# Side-chain replacements in an antibody Fv against a four-helix bundle protein

The target is a four-helix bundle protein from Chryseobacterium: MRDYKRYETWKMTHELVKEIYTISENFPKSELFGLTSQIRRASVSTPTNIAEGCGRSTDKEFARFLEISIGSTNETEYLLFLACDLGFCSEDNLLYLNPKLNIVRQKLIQLRKRLLNNN

The starting binder is an antibody Fv: VH: QVQLVQSGAEVKKPGSSVKVSCKASGYTFTDRSINWVRQAPGQGLEYLGIIFLKLDRTNYNEKFKGRVTITADKSTSTAYMELSSLRSEDTAVYYCARNSFRPGGGFQGLAVWGQGTMVTVSS VL: DVVMTQSPLSLPVTLGQPASISCRSSQSLQNSLGNNYLYWFQQRPGQSPRRLIYQASNRASGVPDRFSGSGSGTDFTLKISRVEAEDVGVYYCMQQFQLPYTFGQGTKLEIK

Modelled complex:
Amino acid sequence: MRDYKRYETWKMTHELVKEIYTISENFPKSELFGLTSQIRRASVSTPTNIAEGCGRSTDKEFARFLEISIGSTNETEYLLFLACDLGFCSEDNLLYLNPKLNIVRQKLIQLRKRLLNNN
Amino acid sequence: QVQLVQSGAEVKKPGSSVKVSCKASGYTFTDRSINWVRQAPGQGLEYLGIIFLKLDRTNYNEKFKGRVTITADKSTSTAYMELSSLRSEDTAVYYCARNSFRPGGGFQGLAVWGQGTMVTVSS
Amino acid sequence: DVVMTQSPLSLPVTLGQPASISCRSSQSLQNSLGNNYLYWFQQRPGQSPRRLIYQASNRASGVPDRFSGSGSGTDFTLKISRVEAEDVGVYYCMQQFQLPYTFGQGTKLEIK
Repeated sequence: MRDYKRYETWKMTHELVKEIYTISENFPKSELFGLTSQIRRASVSTPTNIAEGCGRSTDKEFARFLEISIGSTNETEYLLFLACDLGFCSEDNLLYLNPKLNIVRQKLIQLRKRLLNNN
Repeated sequence: QVQLVQSGAEVKKPGSSVKVSCKASGYTFTDRSINWVRQAPGQGLEYLGIIFLKLDRTNYNEKFKGRVTITADKSTSTAYMELSSLRSEDTAVYYCARNSFRPGGGFQGLAVWGQGTMVTVSS
Repeated sequence: DVVMTQSPLSLPVTLGQPASISCRSSQSLQNSLGNNYLYWFQQRPGQSPRRLIYQASNRASGVPDRFSGSGSGTDFTLKISRVEAEDVGVYYCMQQFQLPYTFGQGTKLEIK
């Protein structure tokens, strides 16, 4: 069974989740069960699906969970743009986090590609 | 009107440090990140790093790790770039530049540049 | 780091003729929303860089319409439909997809 804590990408997504929780603390209280909940859930889904995939027996199954993680990264990116477009977070939050999201997405795509092409 | 005005030219000896200032006006200083870019004579543009003013975070190009420090004084709307352990190859024009963002339109890139600060490192 | 590769590095052009500059990135600059984080700058002799194009194809305010950008993913092009004397300078592409941001080597445009 794979150890998800050894993946650089998992470590990066874990840190991103913490950053998302930090910035979403400043969202309006009226969004607690709206955008705040949605962005937190999306960002948590990325590392949790990496961990879930590491528990699977085949590279093909692992790749399937990485596909879910890629989708969750895309959702987090959109929700972050939306939050800032609505004035809930600053442009600095986008400029700081968006490059990290882009790196995570690319690393997940490459890892999934390797799993599907290796063997 | 948005402006970035940099400190004047500097001549430095190898092994010393230089601190270049970038004074911002015409907008809320903490709403935008400040980037630093340099250009050696006859050479291309080279990215040094960024300060995210509202987050109090920095990111540096690893090539300069340990030698570059980017700071800001929010009370004077001024960003600073300090380069230590200067070498002759650090002779360059140093620019500050501000990112721009439009809701719905995304990142518009480095829209506003300072005038540049020539730093000459010679014995 | 994302490597940005421009071609040509030197571009002599006859006044009034078109010019084309290529920029290739070592990885895709396109996000999930379809935005390409590729930017073009012009640096005239003795001046600070000036933004020409943002997000691959959008002309910045005050930039003449003879400048256009195109491309997506890893391959991008800056075109000047009819070169004027004031277009002399060095053109850079830059990615803002991930930190550190990186520039192409520059393309020096000269009048023949």

Heavy- and light-chain residues carry the prefixes H: and L:, while target residues have none. Numbering is sequential along each chain and follows no antibody scheme.

The site is mostly helical. Its nonpolar side chains, including F81, L94, L95 and Y96, lie among the acids E77, D85, E91 and D92. The heavy-chain loops cover the stretch from F81 to N98 and reach across to E19. The light chain meets the helix bearing N74 and E77, as well as the surface around N102 and I103.

All structures and binding outcomes here come from computation, not measurement. Each mutant is built on and compared with the template, the best design up to that point.

## H:R32H

Consider H:R32H, in CDR-H1. It is predicted to help binding. The arginine forms a salt bridge with E91, whereas the histidine lies against the same glutamate and hydrogen-bonds to it. Neighbouring H:S33 also gains a backbone hydrogen bond with E91. A compact polar ring may fit here better than a long charged chain. This mutant becomes the template.

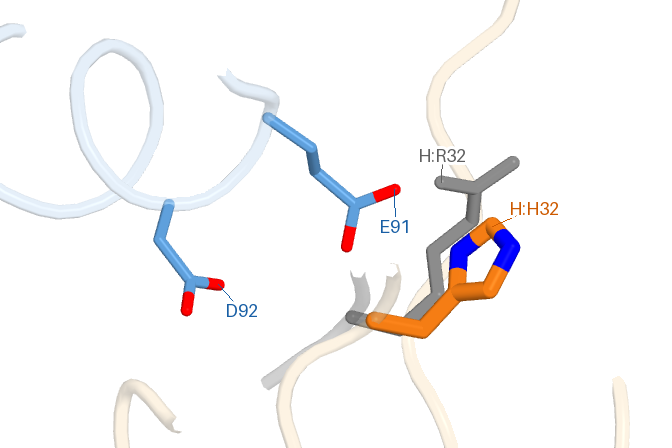
H:R32H beside E91 and D92, with the old side chain in gray, the new one in orange and target residues in blue. Only one of the repeated predictions is pictured each time, with dashes for its possible hydrogen bonds; only those that persist from model to model count as bonds in the text.

## H:L53V

Predicted affinity following H:L53V turns out essentially unchanged. This CDR-H2 residue holds D92 through a backbone hydrogen bond, which valine makes just as leucine does. An added contact between H:K54 and S90 brings no evident benefit, and the template keeps leucine.

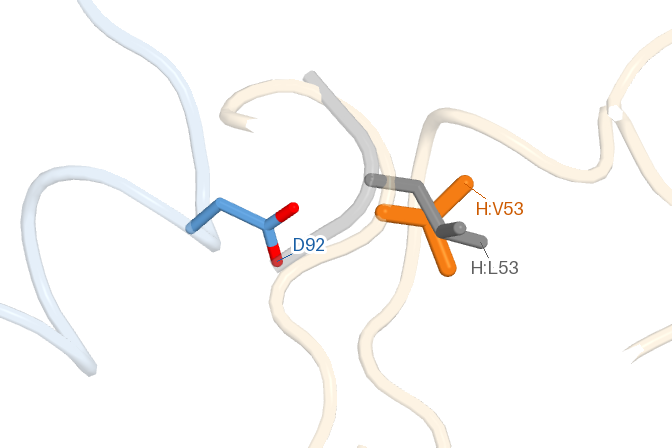
H:L53V and the target's D92.

## H:L55Y

The model suggests that H:L55Y, also in CDR-H2, leaves affinity lower than before. Leucine rests against D92 and Y96; tyrosine keeps Y96 but trades D92 for I23 and N93. Although new contacts appear elsewhere, H:R57 loses its salt bridge with E19, and CDR-H1 loosens its hold on E91. The larger ring seems to unsettle its surroundings, and leucine stays.

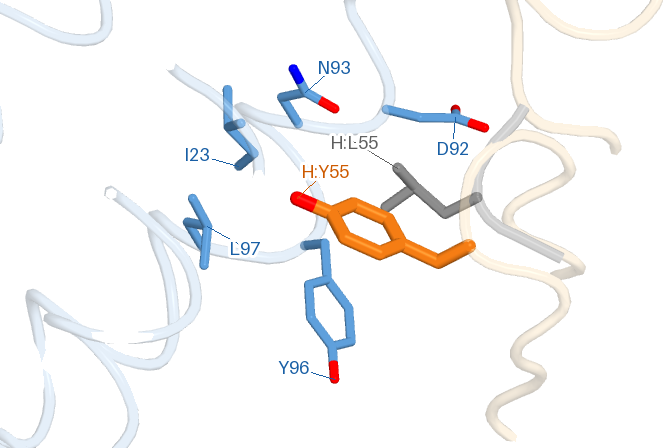
H:L55Y among I23, D92, N93, Y96 and L97.

## H:F101Y

Take H:F101Y, in CDR-H3. It strengthens modelled binding. Tyrosine preserves the phenylalanine's packing against F81, E91 and L94 and its backbone hydrogen bond with E91. It also reaches C84 and hydrogen-bonds to D85. The hydroxyl appears to suit a spot where nonpolar surface meets an acid, outweighing the loss of the bond between H:S33 and E91. The replacement is carried forward.

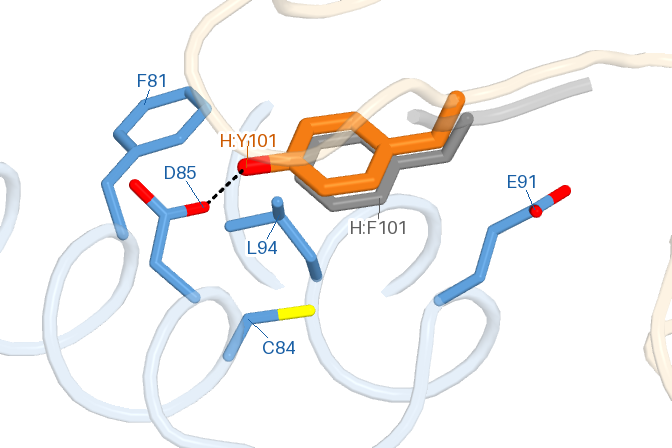
H:F101Y with F81, C84, D85, E91 and L94.

## L:S28H

After L:S28H, computed affinity proves about the same. The CDR-L1 serine only grazes Q106, while the histidine mutant makes a backbone hydrogen bond with it. A bond at the rim of a site competes with water, which may explain the lack of gain. The template is unchanged.

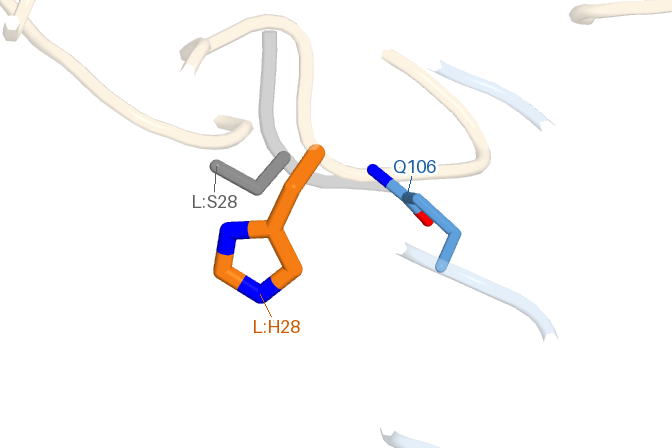
L:S28H next to Q106.

## H:H32R

The calculation indicates that the reversion H:H32R lowers affinity. Histidine's hydrogen bond to E91 gives way to a salt bridge, reversing the earlier exchange, now with H:Y101 present. Both comparisons favor histidine, so complementary charge alone does not identify the better partner for this acid. Histidine is retained.

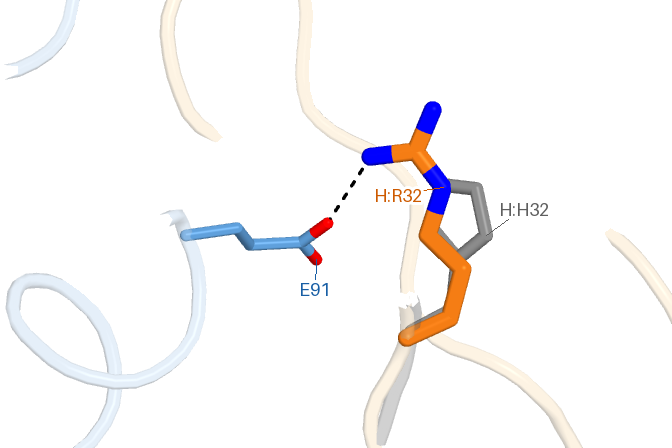
H:H32R facing E91.

## H:F107L, L:L33M and L:Q98L

Now consider H:F107L, L:L33M and L:Q98L together. They are predicted to help binding greatly. In CDR-H3, leucine keeps the phenylalanine's contacts with L94 and L95 but gives up N98. In CDR-L1, methionine extends the packing from F81 to E77 and Y78. In CDR-L3, where glutamine meets I103, leucine also lies against P99 and N102.

Elsewhere, H:S33 regains its bond with E91, and H:Y101 hydrogen-bonds to the backbone of C84 and D85. Hydrogen bonds from L:N31 to E77 and from L:Y37 to N98 disappear, as does the contact of H:L55 with N93. Better nonpolar fit plausibly outweighs these losses, though this mutant alone cannot divide the credit. All three replacements enter the template.

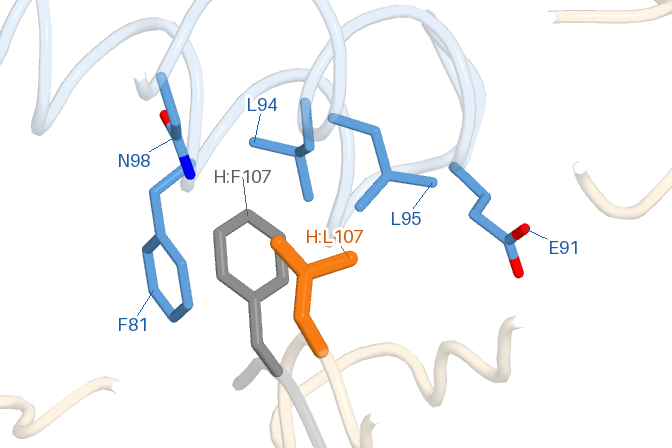
H:F107L with F81, E91, L94, L95 and N98.

## H:G104Q

Modelled affinity following H:G104Q comes out level with the template. Glycine and glutamine both make a backbone hydrogen bond with D85 from this CDR-H3 position, and the added side chain finds no partner of its own. Glycine stays.

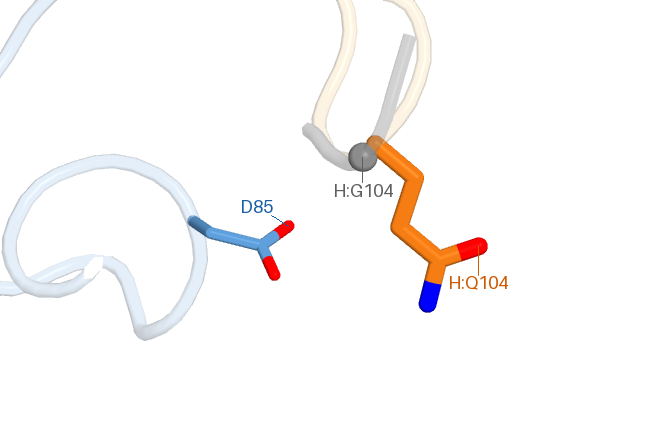
H:G104Q near D85.

## H:F52D

The model suggests that H:F52D leaves binding weaker. In CDR-H2, the phenyl ring spans D92, L95 and Y96. Aspartate touches only D92, bringing like charges together, and H:K54 ceases to pack against that residue. Lost nonpolar contact and repulsion probably both contribute. The template keeps phenylalanine.

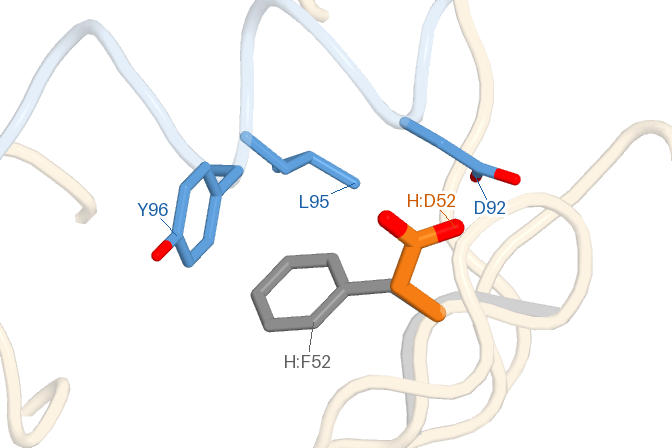
H:F52D opposite D92, L95 and Y96.

## H:L107F

Take the reversion H:L107F by itself. It is expected to hurt binding. Phenylalanine adds F81 and N98 to leucine's contacts with L94 and L95. However, H:Y101 exchanges its bonds to the backbone of C84 and D85 for contact with F81 and a different bond to D85, and H:S33 lets go of E91.

The smaller leucine may allow its neighbours to seat better. This comparison isolates H:L107 as a contributor to the triple mutant's gain, and it stays in the template.

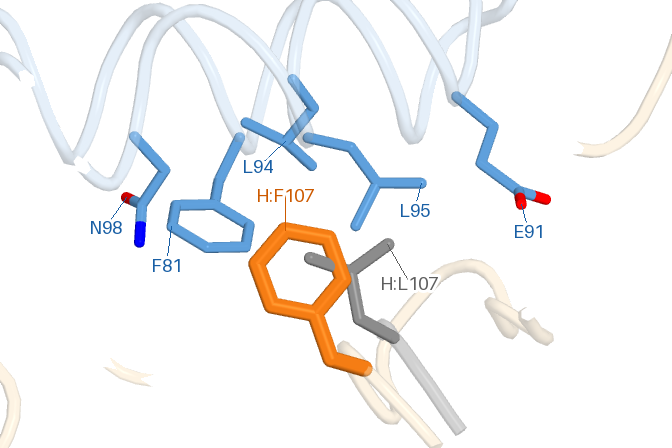
H:L107F amid F81, E91, L94, L95 and N98.

## H:S100N

With H:S100N, predicted affinity turns out much the same. Serine and asparagine alike only brush E91 from CDR-H3, so there is apparently little to gain or lose. The replacement is not kept.

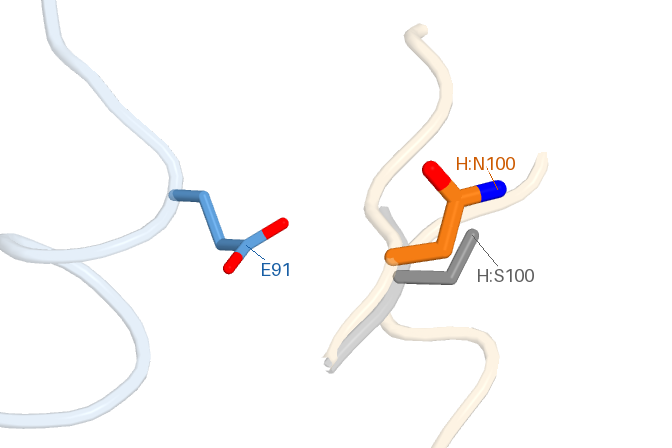
H:S100N in the vicinity of E91.

## L:S32G

The calculation suggests that L:S32G leaves affinity about where it was. Removing this CDR-L1 side chain costs the packing against N74 and a hydrogen bond to E77, while the backbone bond with E77 survives. The serine side chain therefore seems to add little net benefit. The template stands.

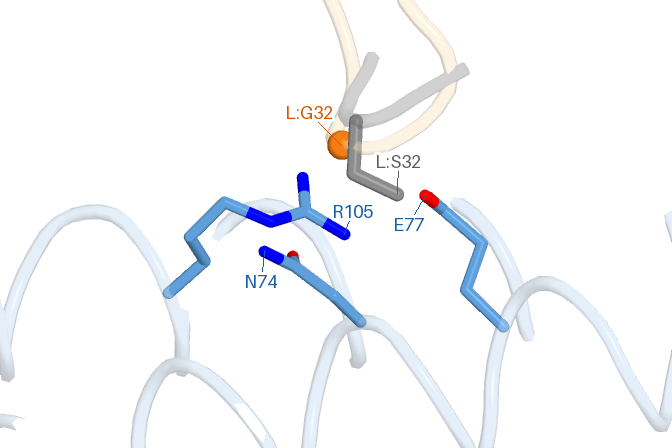
L:S32G with N74, E77 and R105.

## H:G104A

Consider H:G104A. It makes no appreciable difference to computed binding. Glycine's backbone hydrogen bond with D85 is lost, and alanine makes only glancing contact there. That bond appears dispensable, perhaps because H:Y101 and H:P103 also engage D85. Glycine is retained.

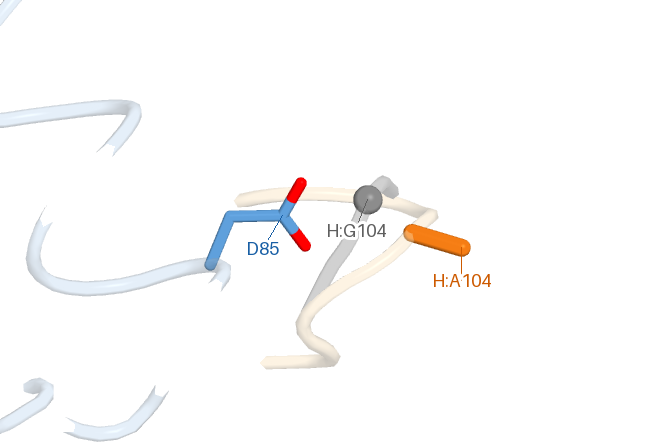
H:G104A alongside D85.

## H:R57Q, H:Y101D and L:S32I

Predicted affinity following H:R57Q, H:Y101D and L:S32I turns out far lower. In CDR-H2, glutamine still lies against Y96 but lacks arginine's hydrogen bond to it and the salt bridge with E19. Aspartate has no stable contact where tyrosine engages C84, D85, E91 and L94. Isoleucine touches N74 and E77 without serine's hydrogen bonds. H:H32, H:G104 and L:N31 also lose contacts, although H:L55 and H:S100 gain some.

Replacing a well-seated ring with an acid near D85 and E91 is a likely cause, but no mutant tests that change alone. None of the three is carried forward.

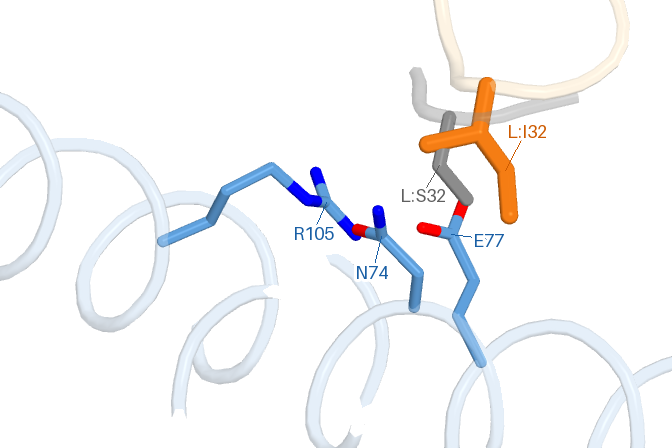
L:S32I beside N74, E77 and R105.

## H:T30H, H:R57Y and L:Q27H

The model suggests that H:T30H, H:R57Y and L:Q27H together leave affinity roughly where it was. In CDR-H1, histidine skims D92 just as threonine does. Tyrosine keeps arginine's packing against Y96 but loses the hydrogen bond to it and the salt bridge with E19. In CDR-L1, glutamine's hydrogen bond to Q106 dwindles to a faint touch. Meanwhile H:K54 picks up S90.

The lost polar links appear nonessential, although opposing effects could be cancelling. The template is not altered.

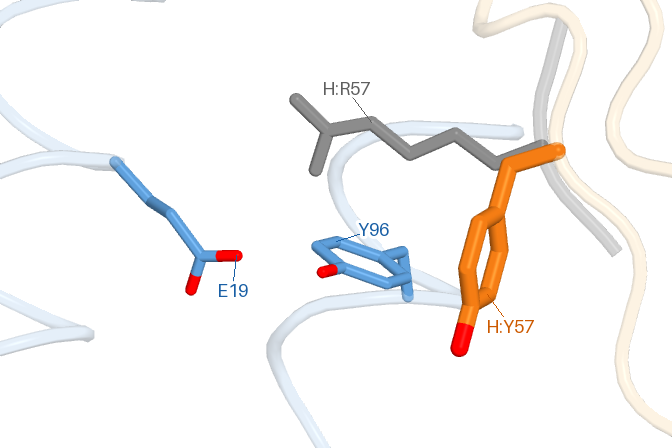
H:R57Y with E19 and Y96.

## H:D31H

Take H:D31H, in CDR-H1. It is predicted to have little effect on binding. Removing an acid near E91 might seem useful, but both aspartate and histidine sit at the very edge of contact, probably too far out for the charge to matter much. Aspartate stays.

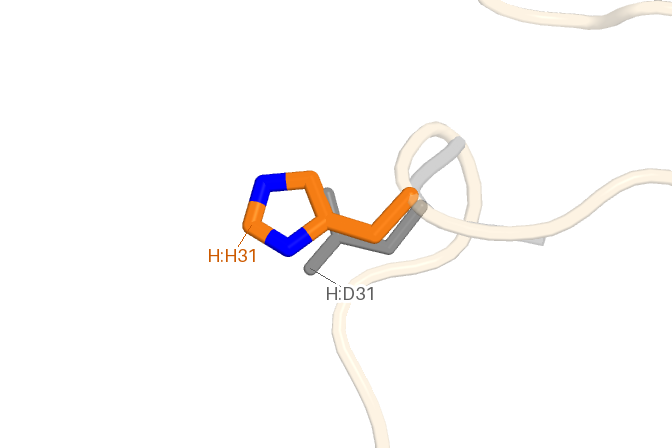
H:D31H, with no target residue near enough to be drawn.

## The resulting design

The best design of the series combines H:R32H, H:F101Y, H:F107L, L:L33M and L:Q98L. It is predicted to bind far better than the starting Fv, and its interface is modelled with confidence.

Its sequences are: VH: QVQLVQSGAEVKKPGSSVKVSCKASGYTFTDHSINWVRQAPGQGLEYLGIIFLKLDRTNYNEKFKGRVTITADKSTSTAYMELSSLRSEDTAVYYCARNSYRPGGGLQGLAVWGQGTMVTVSS VL: DVVMTQSPLSLPVTLGQPASISCRSSQSLQNSMGNNYLYWFQQRPGQSPRRLIYQASNRASGVPDRFSGSGSGTDFTLKISRVEAEDVGVYYCMQQFLLPYTFGQGTKLEIK

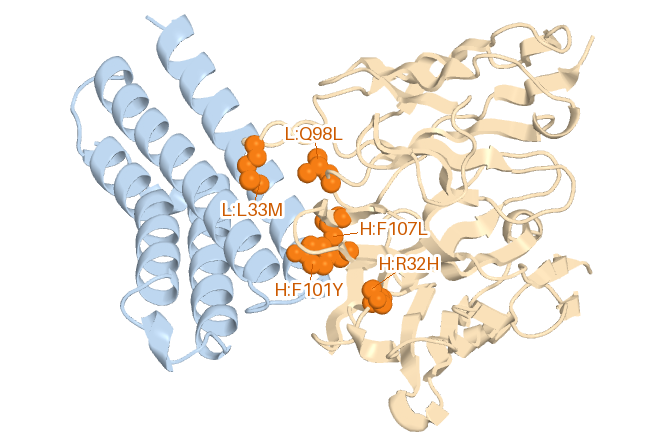
The whole complex, with the target in pale blue, the binder in pale orange and side chains that differ from the start as orange spheres.

## What this target wants from a binder

The predictions favor closely fitted nonpolar side chains, with hydrogen bonds to the surrounding acidic residues. In CDR-H3, this means tyrosine at H:101, packing against L94 and bonding to the C84 and D85 backbone, and leucine at H:107 against L94 and L95. They also favor histidine at H:32 facing E91, phenylalanine at H:52 across L95 and Y96, and leucine at H:55. Methionine at L:33 and leucine at L:98 broaden the packing, though they are supported only as part of a group.

The predictions argue against an acid at H:52, and probably at H:101, against aromatic bulk at H:55 or H:107, and against arginine at H:32 despite its salt bridge. The replacements tried at marginal or backbone-bonded positions, such as H:31, H:53, H:100, H:104 and L:28, change little. On this surface, expected affinity appears to depend more on how well a side chain fits among its neighbours than on how much of the target it touches.